The target, an alpha/beta hydrolase from Eubacteriales (possibly a single domain of it): MPGFYPWVIVPELQAVLEWMQPRWKTISLRANSIGAYFSMLALADRTIEKALFVSPVVNMEKLMLDMMNWAGVTEEQLRLKGEIPTSFGQTLSWNYLSWVREHPVSDWKTPTAVLFAGKDHLTSRETMGNFVKDCRAVLTVYEAGEHWFHTPEQLAELRKWEQKNLAC

The starting design, an 84-residue minibinder: MKKVKAVITINSGGNPDEEFDESAAESLLPDDDDEDRLILYVSPKANGFMSPFTADSEEELEELVEDLREHLKGYPIAISLSVR

Here is the predicted structure of the unmutated complex.
């Protein structure tokens, strides 16, 4: 994952939305992956017409704990060392995990459509199902999709889903 | 009267080299008659937003970008404009 931190990103998104709101009649949100997590942190208490999430990160703590498990890193090891690099290009951070635990996403009330990849390696169907139920989101599953939609076929399905859910 | 369309990209961390998804930009731009709607696109690559902007001129777009830059003064961001 990029080294983006929510304590940097969340204030920036809030400032951007504050600039946008007096200038446009309606604002819709489209977010990918961890961008959806940052958006929910920043914008849960804001007026957004609707949200379109593609492969969203909907449980950041669980994702971080899963990455620790993949790396064979216990919570105590991470707490004592602070940061532990992994073989898959991520650096685990105790301060980040602690921050995530201390800053839960508020009740997300924005009307939300989700495009979930059937082959998503970061988020289970159970985790996504819980989010969809809790937030009353509309779920579309593309069974052949991957976390990052990137092939021409995958991108064509993504664009079709976007147009369908932006219409209306 | 032909309007100017644009994408405004805001990159967190001040890295103007982060690639914005060109395919997403095309898909999310509205028709000319949907000027009252804005789509905020949040991506881990760019932390960007796309404007379904139409404006009377590039000068108006540049003024809008400068106003945004002043509003975000002090944040670790980079702003770029792509006229379509």
């Amino acid at each position: 994952m990029p080294g983006f931190y929510p304590w940097v990103i969340v204030p920036e998104l809030q400032a951007v939305l504050e600039w946008m709101q007096p200038r446009w009649k309606t604002i819709s949100l489209r977010a990918n992956s961890i961008g959806a997590y940052f958006s929910m942190l920043a914008l849960a208490d804001r007026t957004i017409e609707k949200a379109l999430f593609v492969s969203p990160v909907v449980n950041m703590e669980k994702l971080m704990l899963d990455m620790m498990n993949w790396a064979g890193v216990t919570e105590e090891q991470l707490r004592l060392k602070g940061e532990i690099p992994t073989s898959f290009g991520q650096t685990l951070s105790w301060n980040y995990l602690s921050w995530v635990r201390e800053h839960p996403v508020s009740d997300w009330k924005t009307p939300t459509a989700v495009l979930f990849a059937g082959k998503d390696h970061l988020t289970s169907r159970e985790t996504m199902g819980n989010f969809v139920k809790d937030c009353r989101a509309v779920l579309t599953v593309y069974e052949a999709g991957e976390h990052w939609f990137h092939t021409p076929e995958q991108l064509a399905e993504l664009r079709k889903w976007e147009q369908k859910n932006l219409a209306c | 009267m032909k309007k100017v369309k644009a994408v405004i990209t805001i990159n967190s961390g001040g890295n103007p080299d982060e690639e914005f998804d060109e395919s997403a930009a095309e898909s999310l731009l509205p028709d000319d008659d949907d000027e009252d709607r804005l789509i905020l696109y949040v991506s881990p690559k760019a932390n960007g937003f796309m404007s379904p902007f139409t404006a009377d001129s590039e000068e108006e777009l540049e003024e809008l970008v400068e106003d945004l830059r002043e509003h975000l003064k002090g944040y670790p961001i980079a702003i770029s404009l792509s006229v379509r």

The binder's second strand paired, backbone to backbone, with the target strand running from Thr26 to Asn32. Alongside, its sheet and second helix covered a target helix bearing Glu12, Val16, Trp19 and Met20, while its first helix reached target Arg159, Glu162 and Gln163. All structures and binding effects here were computed, not measured. Each step made swaps in the baseline, the best binder so far.

## Step 1: positions 37 and 51

The swaps were arginine 37 to lysine and serine 51 to leucine. The arginine had bonded to target Ser28 and Glu49 but lay near the like-charged Lys50; the serine had no steady partner. The predicted effect was stronger binding, and both swaps were kept. The lysine only grazed the target, while the leucine settled against target Val16 and Met20. Added hydrophobic burial, relief of repulsion, or both probably helped.

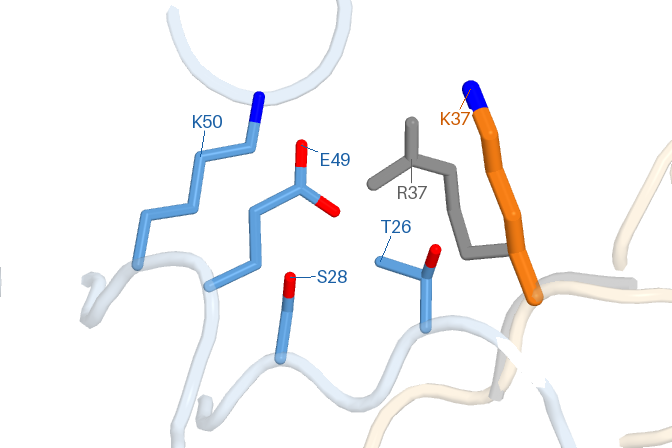
Arginine 37 (gray) to lysine (orange), with target Thr26, Ser28, Glu49 and Lys50 in blue. In every panel, a dashed line is a polar contact in that particular model; the text counts only contacts that most of the models share.

## Step 2: positions 40 and 51

Leucine 40 went to glutamate and leucine 51 to tryptophan. Both had touched target Met20, the latter also Val16. Predicted affinity fell, so the baseline stood. Those contacts survived and the tryptophan reached target Trp19, but a carboxylate was probably costly to bury here, and the indole may have crowded the patch.

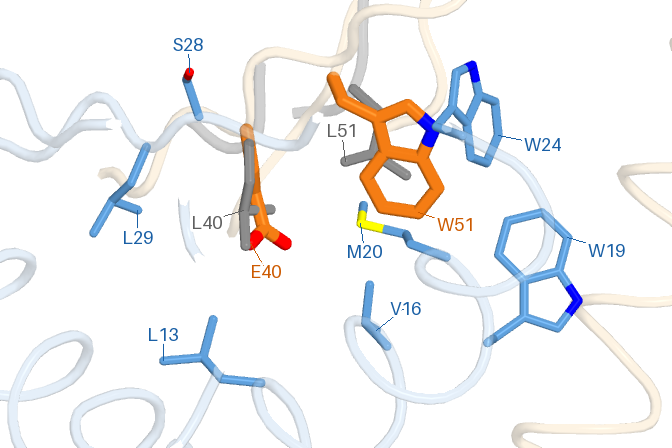
Leucine 40 to glutamate and leucine 51 to tryptophan, with target Val16, Trp19 and Met20.

## Step 3: positions 68 and 76

Leucine 68, resting on target Trp19, became aspartate, and proline 76, skimming target Val8 and Glu12, became phenylalanine. The modelled interaction lost a great deal of strength. The phenylalanine stayed peripheral, whereas the aspartate still lay against Trp19, so I suspected the cost of pressing a charge onto that ring.

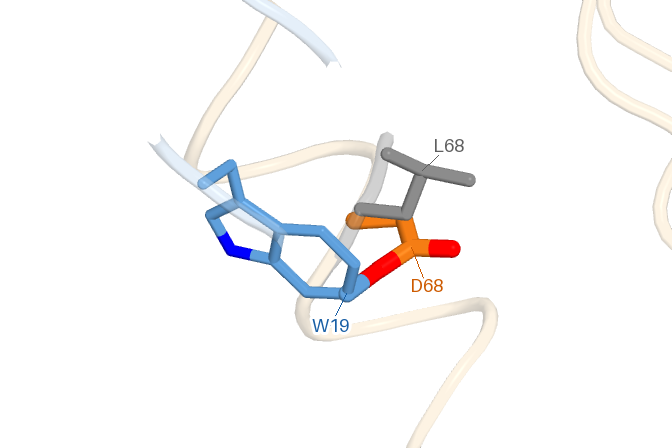
Leucine 68 to aspartate, with target Trp19.

## Step 4: positions 38 and 49

This step changed leucine 38 to histidine and phenylalanine 49 to tyrosine. The leucine had contacted target Met20 and Trp24, and the phenylalanine target Ile9, Glu12, Leu13 and Val16. The variant was predicted to bind about as strongly as the baseline and was not kept. Histidine preserved the leucine's contacts, and tyrosine gave up Val16 but hydrogen-bonded to Glu12, perhaps an even trade.

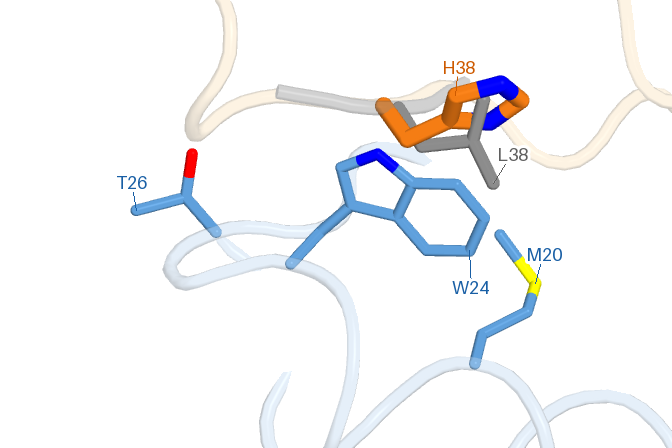
Leucine 38 to histidine, with target Met20, Trp24 and Thr26.

## Step 5: positions 23 and 77

Serine 23, hydrogen-bonded to target Arg159, went to alanine, and isoleucine 77, against target Glu12, to leucine. The expected effect was binding neither stronger nor weaker, leaving the baseline in place. Leucine maintained the Glu12 contact. Alanine lost the hydrogen bond, which was apparently worth little.

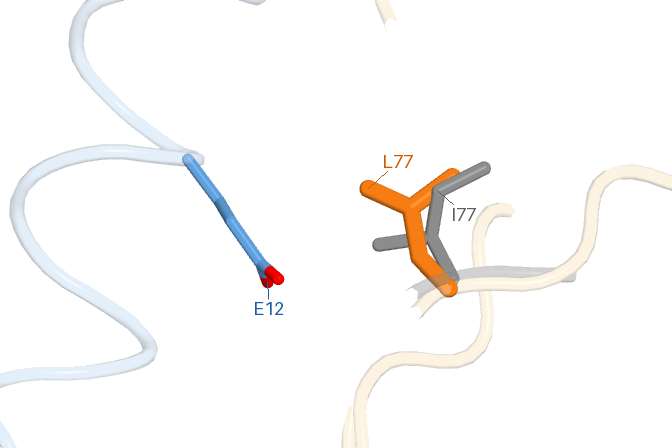
Isoleucine 77 to leucine, with target Glu12.

## Step 6: positions 23 and 36

Serine 23 to alanine came again, now with aspartate 36 to threonine. The aspartate's backbone had paired with target Lys25 and Thr26. Computed affinity stayed about where it was, and neither swap was retained. The bond to target Arg159 vanished again, while threonine preserved the pairing, which evidently needed no acidic side chain.

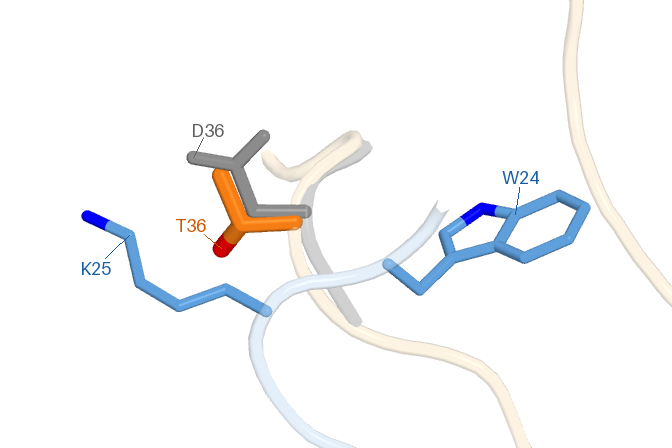
Aspartate 36 to threonine, with target Trp24 and Lys25.

## Step 7: positions 12 and 40

The swaps were serine 12 to isoleucine and leucine 40 to glutamine. The serine had hydrogen-bonded to target Glu12, and the leucine had leaned on target Met20. The predicted interaction weakened greatly against the baseline. Isoleucine replaced the hydrogen bond with packing, glutamine kept the strand pairing but left Met20, and the binder shifted, losing its bonds to target Arg159, Glu162 and Gln163. Either change in polarity could have unseated it.

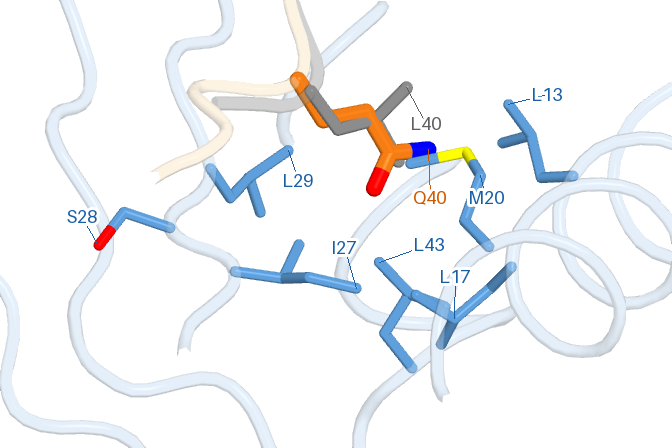
Leucine 40 to glutamine, with target Leu13, Met20, Ser28 and Leu29.

## Step 8: positions 35 and 43

Glutamate 35, which only brushed target Trp24, became alanine, and serine 43, hydrogen-bonded to target Asn32, became aspartate. This variant was predicted to bind more strongly and became the baseline. Neither new side chain made much contact, but binder Leu40 now met target Leu29, binder Val42 met target Ala31, and binder Leu51 met target Trp19. The sheet may have seated better, though contacts at the swapped positions did not explain the gain.

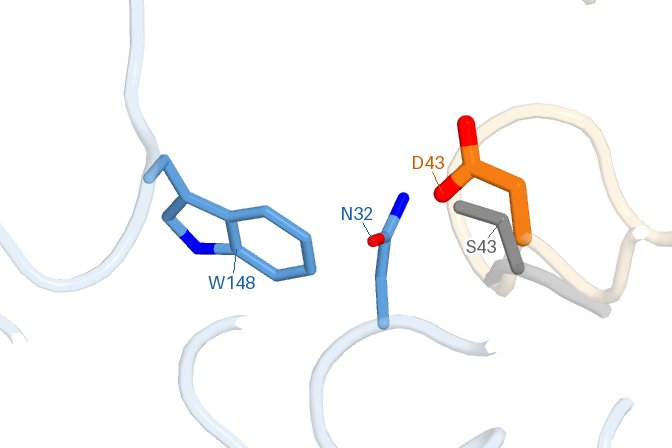
Serine 43 to aspartate, with target Asn32 and Trp148.

## Step 9: positions 27 and 46

Next came serine 27 to alanine and alanine 46 to glycine. The serine had hydrogen-bonded to target Glu162 and Gln163; the alanine had no lasting contact. The modelled effect was stronger binding, and both swaps were carried forward. Binder Ala27 lost the Glu162 bond, kept a backbone-mediated one to Gln163 and rested against target Arg159. The glycine lightly approached target Ile34 and Gly35, and binder Pro44 gained a backbone hydrogen bond to Ile34. Glycine plausibly let the loop settle closer, although the swaps were not tested separately.

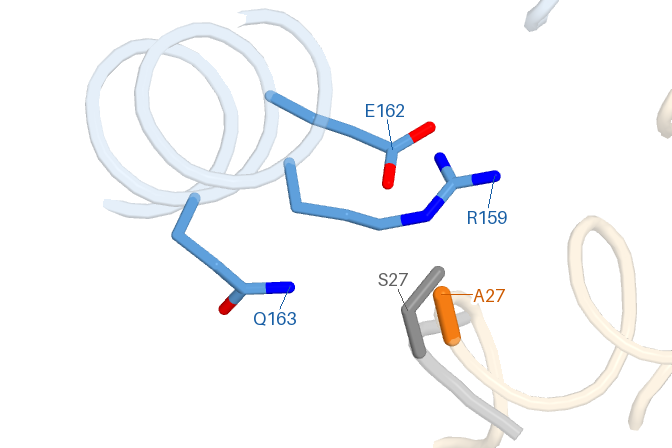
Serine 27 to alanine, with target Arg159, Glu162 and Gln163.

## Step 10: positions 39 and 64

Isoleucine 39, touching target Ser28 and Leu166, went to leucine, and leucine 64, touching target Trp19 and Trp24, to methionine. Predicted affinity dropped. Methionine kept both tryptophans, while the new leucine left Leu166 for target Leu29 and Arg30. A beta-branched residue may have suited the strand better, or the more flexible methionine may have cost more to order.

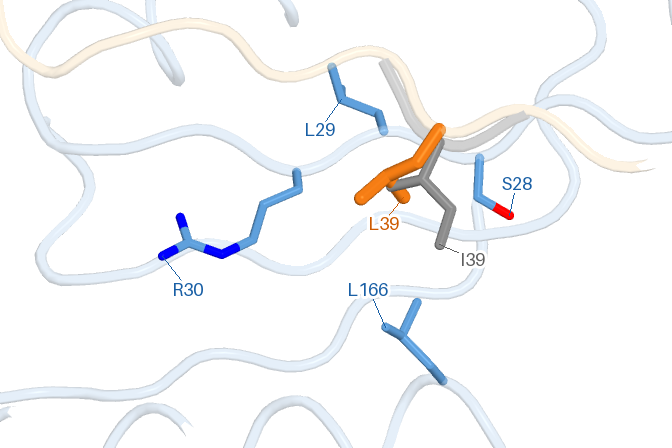
Isoleucine 39 to leucine, with target Ser28, Leu29, Arg30 and Leu166.

## Step 11: positions 12 and 44

Serine 12 and proline 44 both went to glutamate. The serine had bonded to target Glu12; the proline had lain against target Asn32 and Trp148, its backbone bonded to Ile34. The computed interaction lost strength against the baseline. The glutamate at 12 gained packing but sat close to the target's own Glu12, and the one at 44 retained only Trp148. Charge repulsion and a looser loop were both plausible causes.

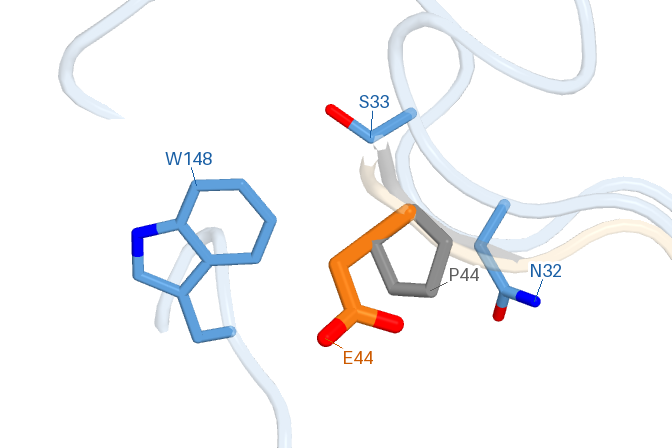
Proline 44 to glutamate, with target Asn32, Ser33 and Trp148.

## Step 12: positions 41 and 67

The swaps were tyrosine 41 to aspartate and aspartate 67 to valine. The tyrosine had lain along target Arg30, while the aspartate had a hydrogen bond to target Trp19 and a salt bridge to Arg23. The variant was expected to bind far less strongly than the baseline. Binder Asp41 gained a salt bridge to Arg30, but valine scarcely reached either former partner. Losing those polar anchors may have outweighed the new ion pair.

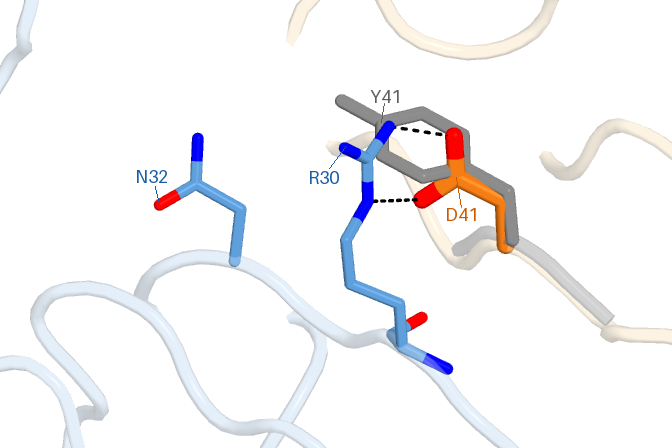
Tyrosine 41 to aspartate, with target Arg30 and Asn32.

## Step 13: positions 37 and 46

Lysine 37, against target Thr26, became proline, and glycine 46, near target Ile34 and Gly35, reverted to alanine. The predicted effect was much weaker binding. Proline still touched Thr26, but alanine made no steady contact, and the binder's first helix lost packing against target Arg30, Arg159 and Glu162. Proline may have strained the start of the pairing strand, with the restored methyl group hindering the loop beyond its other end.

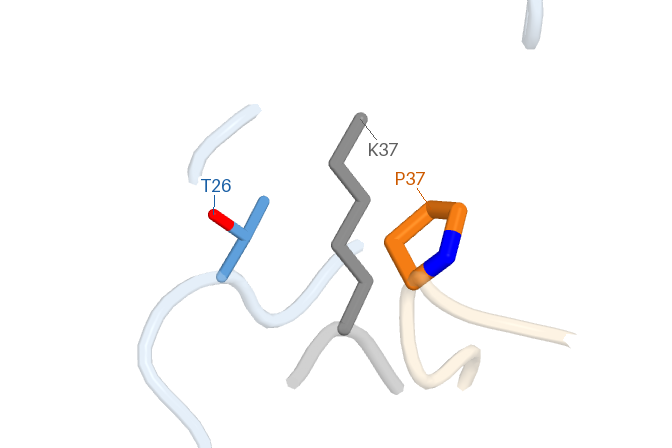
Lysine 37 to proline, with target Thr26.

## Step 14: positions 36 and 40

This step took aspartate 36 to alanine and leucine 40 to threonine. The aspartate had paired with target Lys25 and Thr26; the leucine had paired with target Ser28 and Arg30 while covering Met20 and Leu29. Modelled affinity fell sharply. The binder moved, alanine lost its pairing, and threonine kept only the backbone link to Arg30. I read this as the strand peeling away, perhaps because a short polar side chain could not fill the leucine's place, though the alanine may have contributed.

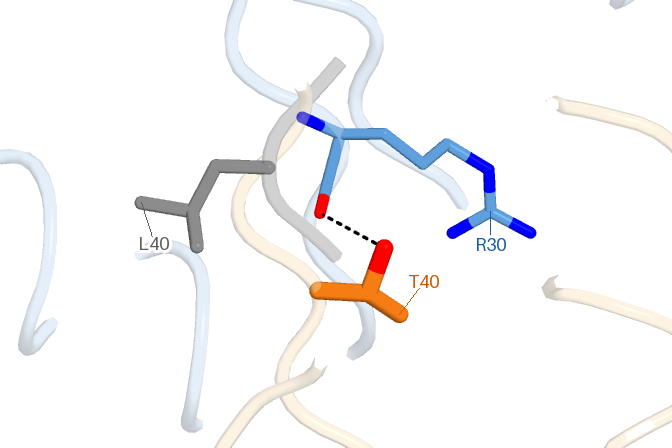
Leucine 40 to threonine, with target Arg30 and the old binder superposed on the new pose.

## Step 15: positions 67 and 77

Aspartate 67, bonded to target Trp19 and Arg23, became glutamate, and isoleucine 77, against target Glu12, became glycine. The interaction was predicted to lose strength. Glutamate held the salt bridge but missed Trp19, and glycine exchanged side-chain packing for a backbone hydrogen bond to Glu12. The longer acid probably fitted less well, and glycine may have loosened its strand.

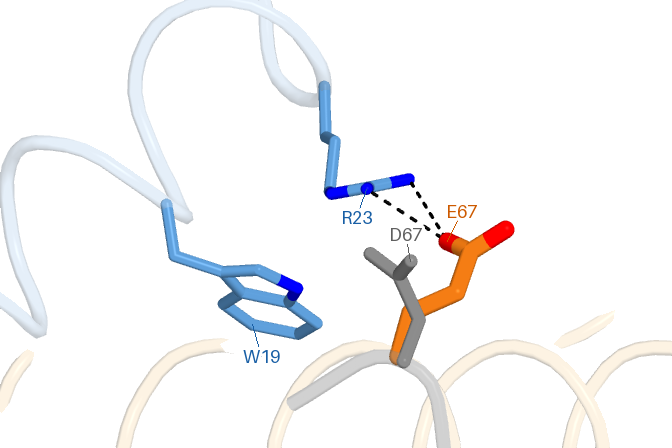
Aspartate 67 to glutamate, with target Trp19 and Arg23.

## Step 16: positions 46 and 75

The swaps were glycine 46 to lysine and tyrosine 75 to glutamine. The glycine had skirted target Ile34 and Gly35, and the tyrosine had covered target Pro11, Glu12 and Ala15. The variant was computed to bind less strongly than the baseline. Lysine found no stable partner, binder Pro44 lost its backbone bond to Ile34, and glutamine only grazed Glu12. Either a displaced loop or the missing aromatic cover could have accounted for it.

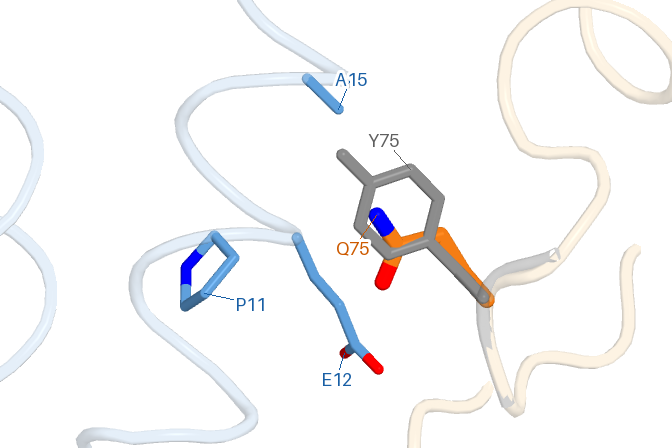
Tyrosine 75 to glutamine, with target Pro11, Glu12 and Ala15.

## Step 17: positions 38 and 51

Leucine 38 and leucine 51 both went to tyrosine. They had shared target Met20, with the first also touching Trp24 and the second Val16 and Trp19. The expected effect was far weaker binding. Both tyrosines lost Met20 while keeping the other partners, which suggested that the rings were too bulky to close around the methionine together.

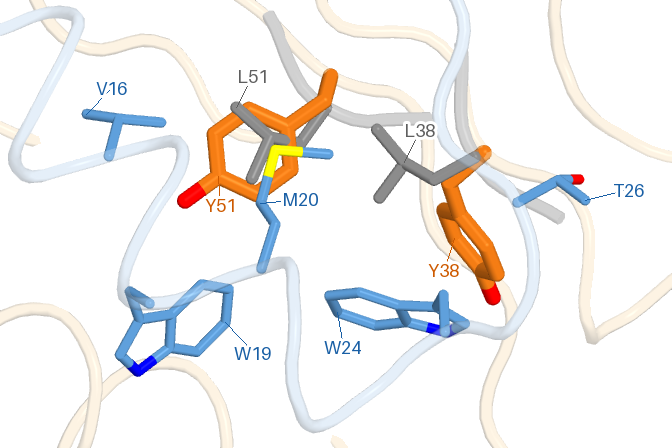
Leucines 38 and 51 to tyrosine, with target Val16, Trp19, Met20 and Trp24.

## Step 18: positions 41 and 64

Tyrosine 41, along target Arg30, became histidine, and leucine 64, against target Trp19 and Trp24, became isoleucine. Predicted affinity stayed roughly level, and the baseline stood. Histidine made only glancing contact with Arg30, and isoleucine kept Trp19 alone, so the lost packing seemed dispensable.

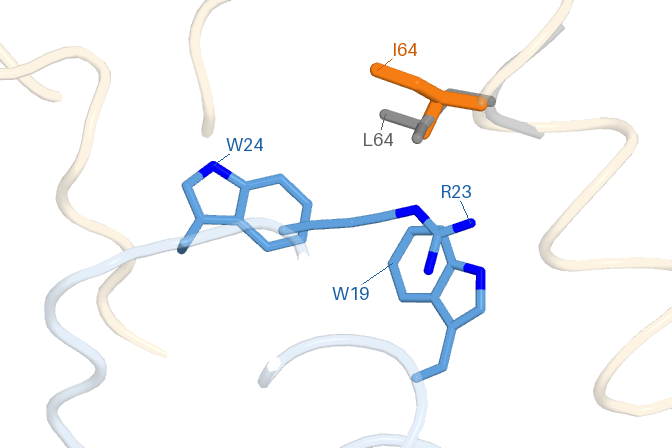
Leucine 64 to isoleucine, with target Trp19, Arg23 and Trp24.

## The resulting design

The best design was the baseline from step 9, with a confidently modelled interface and far stronger predicted binding than the start. It carried Lys37 and Leu51 from step 1, Ala35 and Asp43 from step 8, and Ala27 and Gly46 from step 9.

Its sequence: MKKVKAVITINSGGNPDEEFDESAAEALLPDDDDADKLILYVDPKGNGFMLPFTADSEEELEELVEDLREHLKGYPIAISLSVR

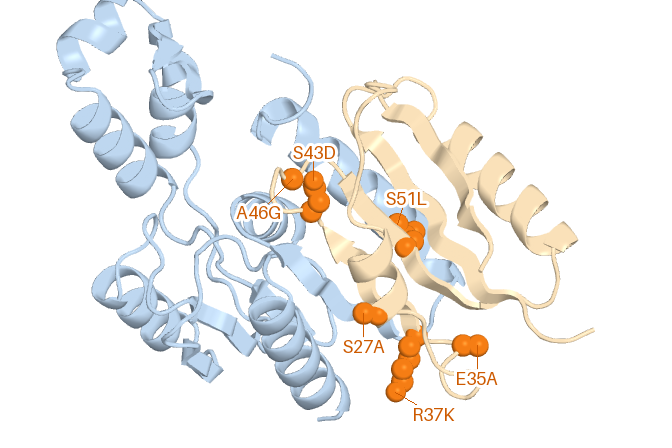
The final complex, with the target pale blue, the binder pale orange and side chains changed from the start as orange spheres.

Because swaps came in pairs, preferences at single positions remained inferences. The predictions favored unbroken backbone pairing from binder residue 36 through 42, backed by aliphatic side chains around target Met20. Binder Leu40 and Leu51 looked central, while Leu38 tolerated histidine. Every variant with a polar or charged residue at 40, or a large aromatic at 51, fared worse.

Around that core, the predictions favored binder Leu68 against target Trp19, the short acid Asp67 bridging target Trp19 and Arg23, and a small polar Ser12 and aromatic Tyr75 beside target Glu12. They also favored Ile39 in the binder's pairing strand and Pro44 with Gly46 in the following loop. The things to avoid were charge against the hydrophobic patch, an acid facing target Glu12, proline at the start of the pairing strand, and added bulk at binder position 46.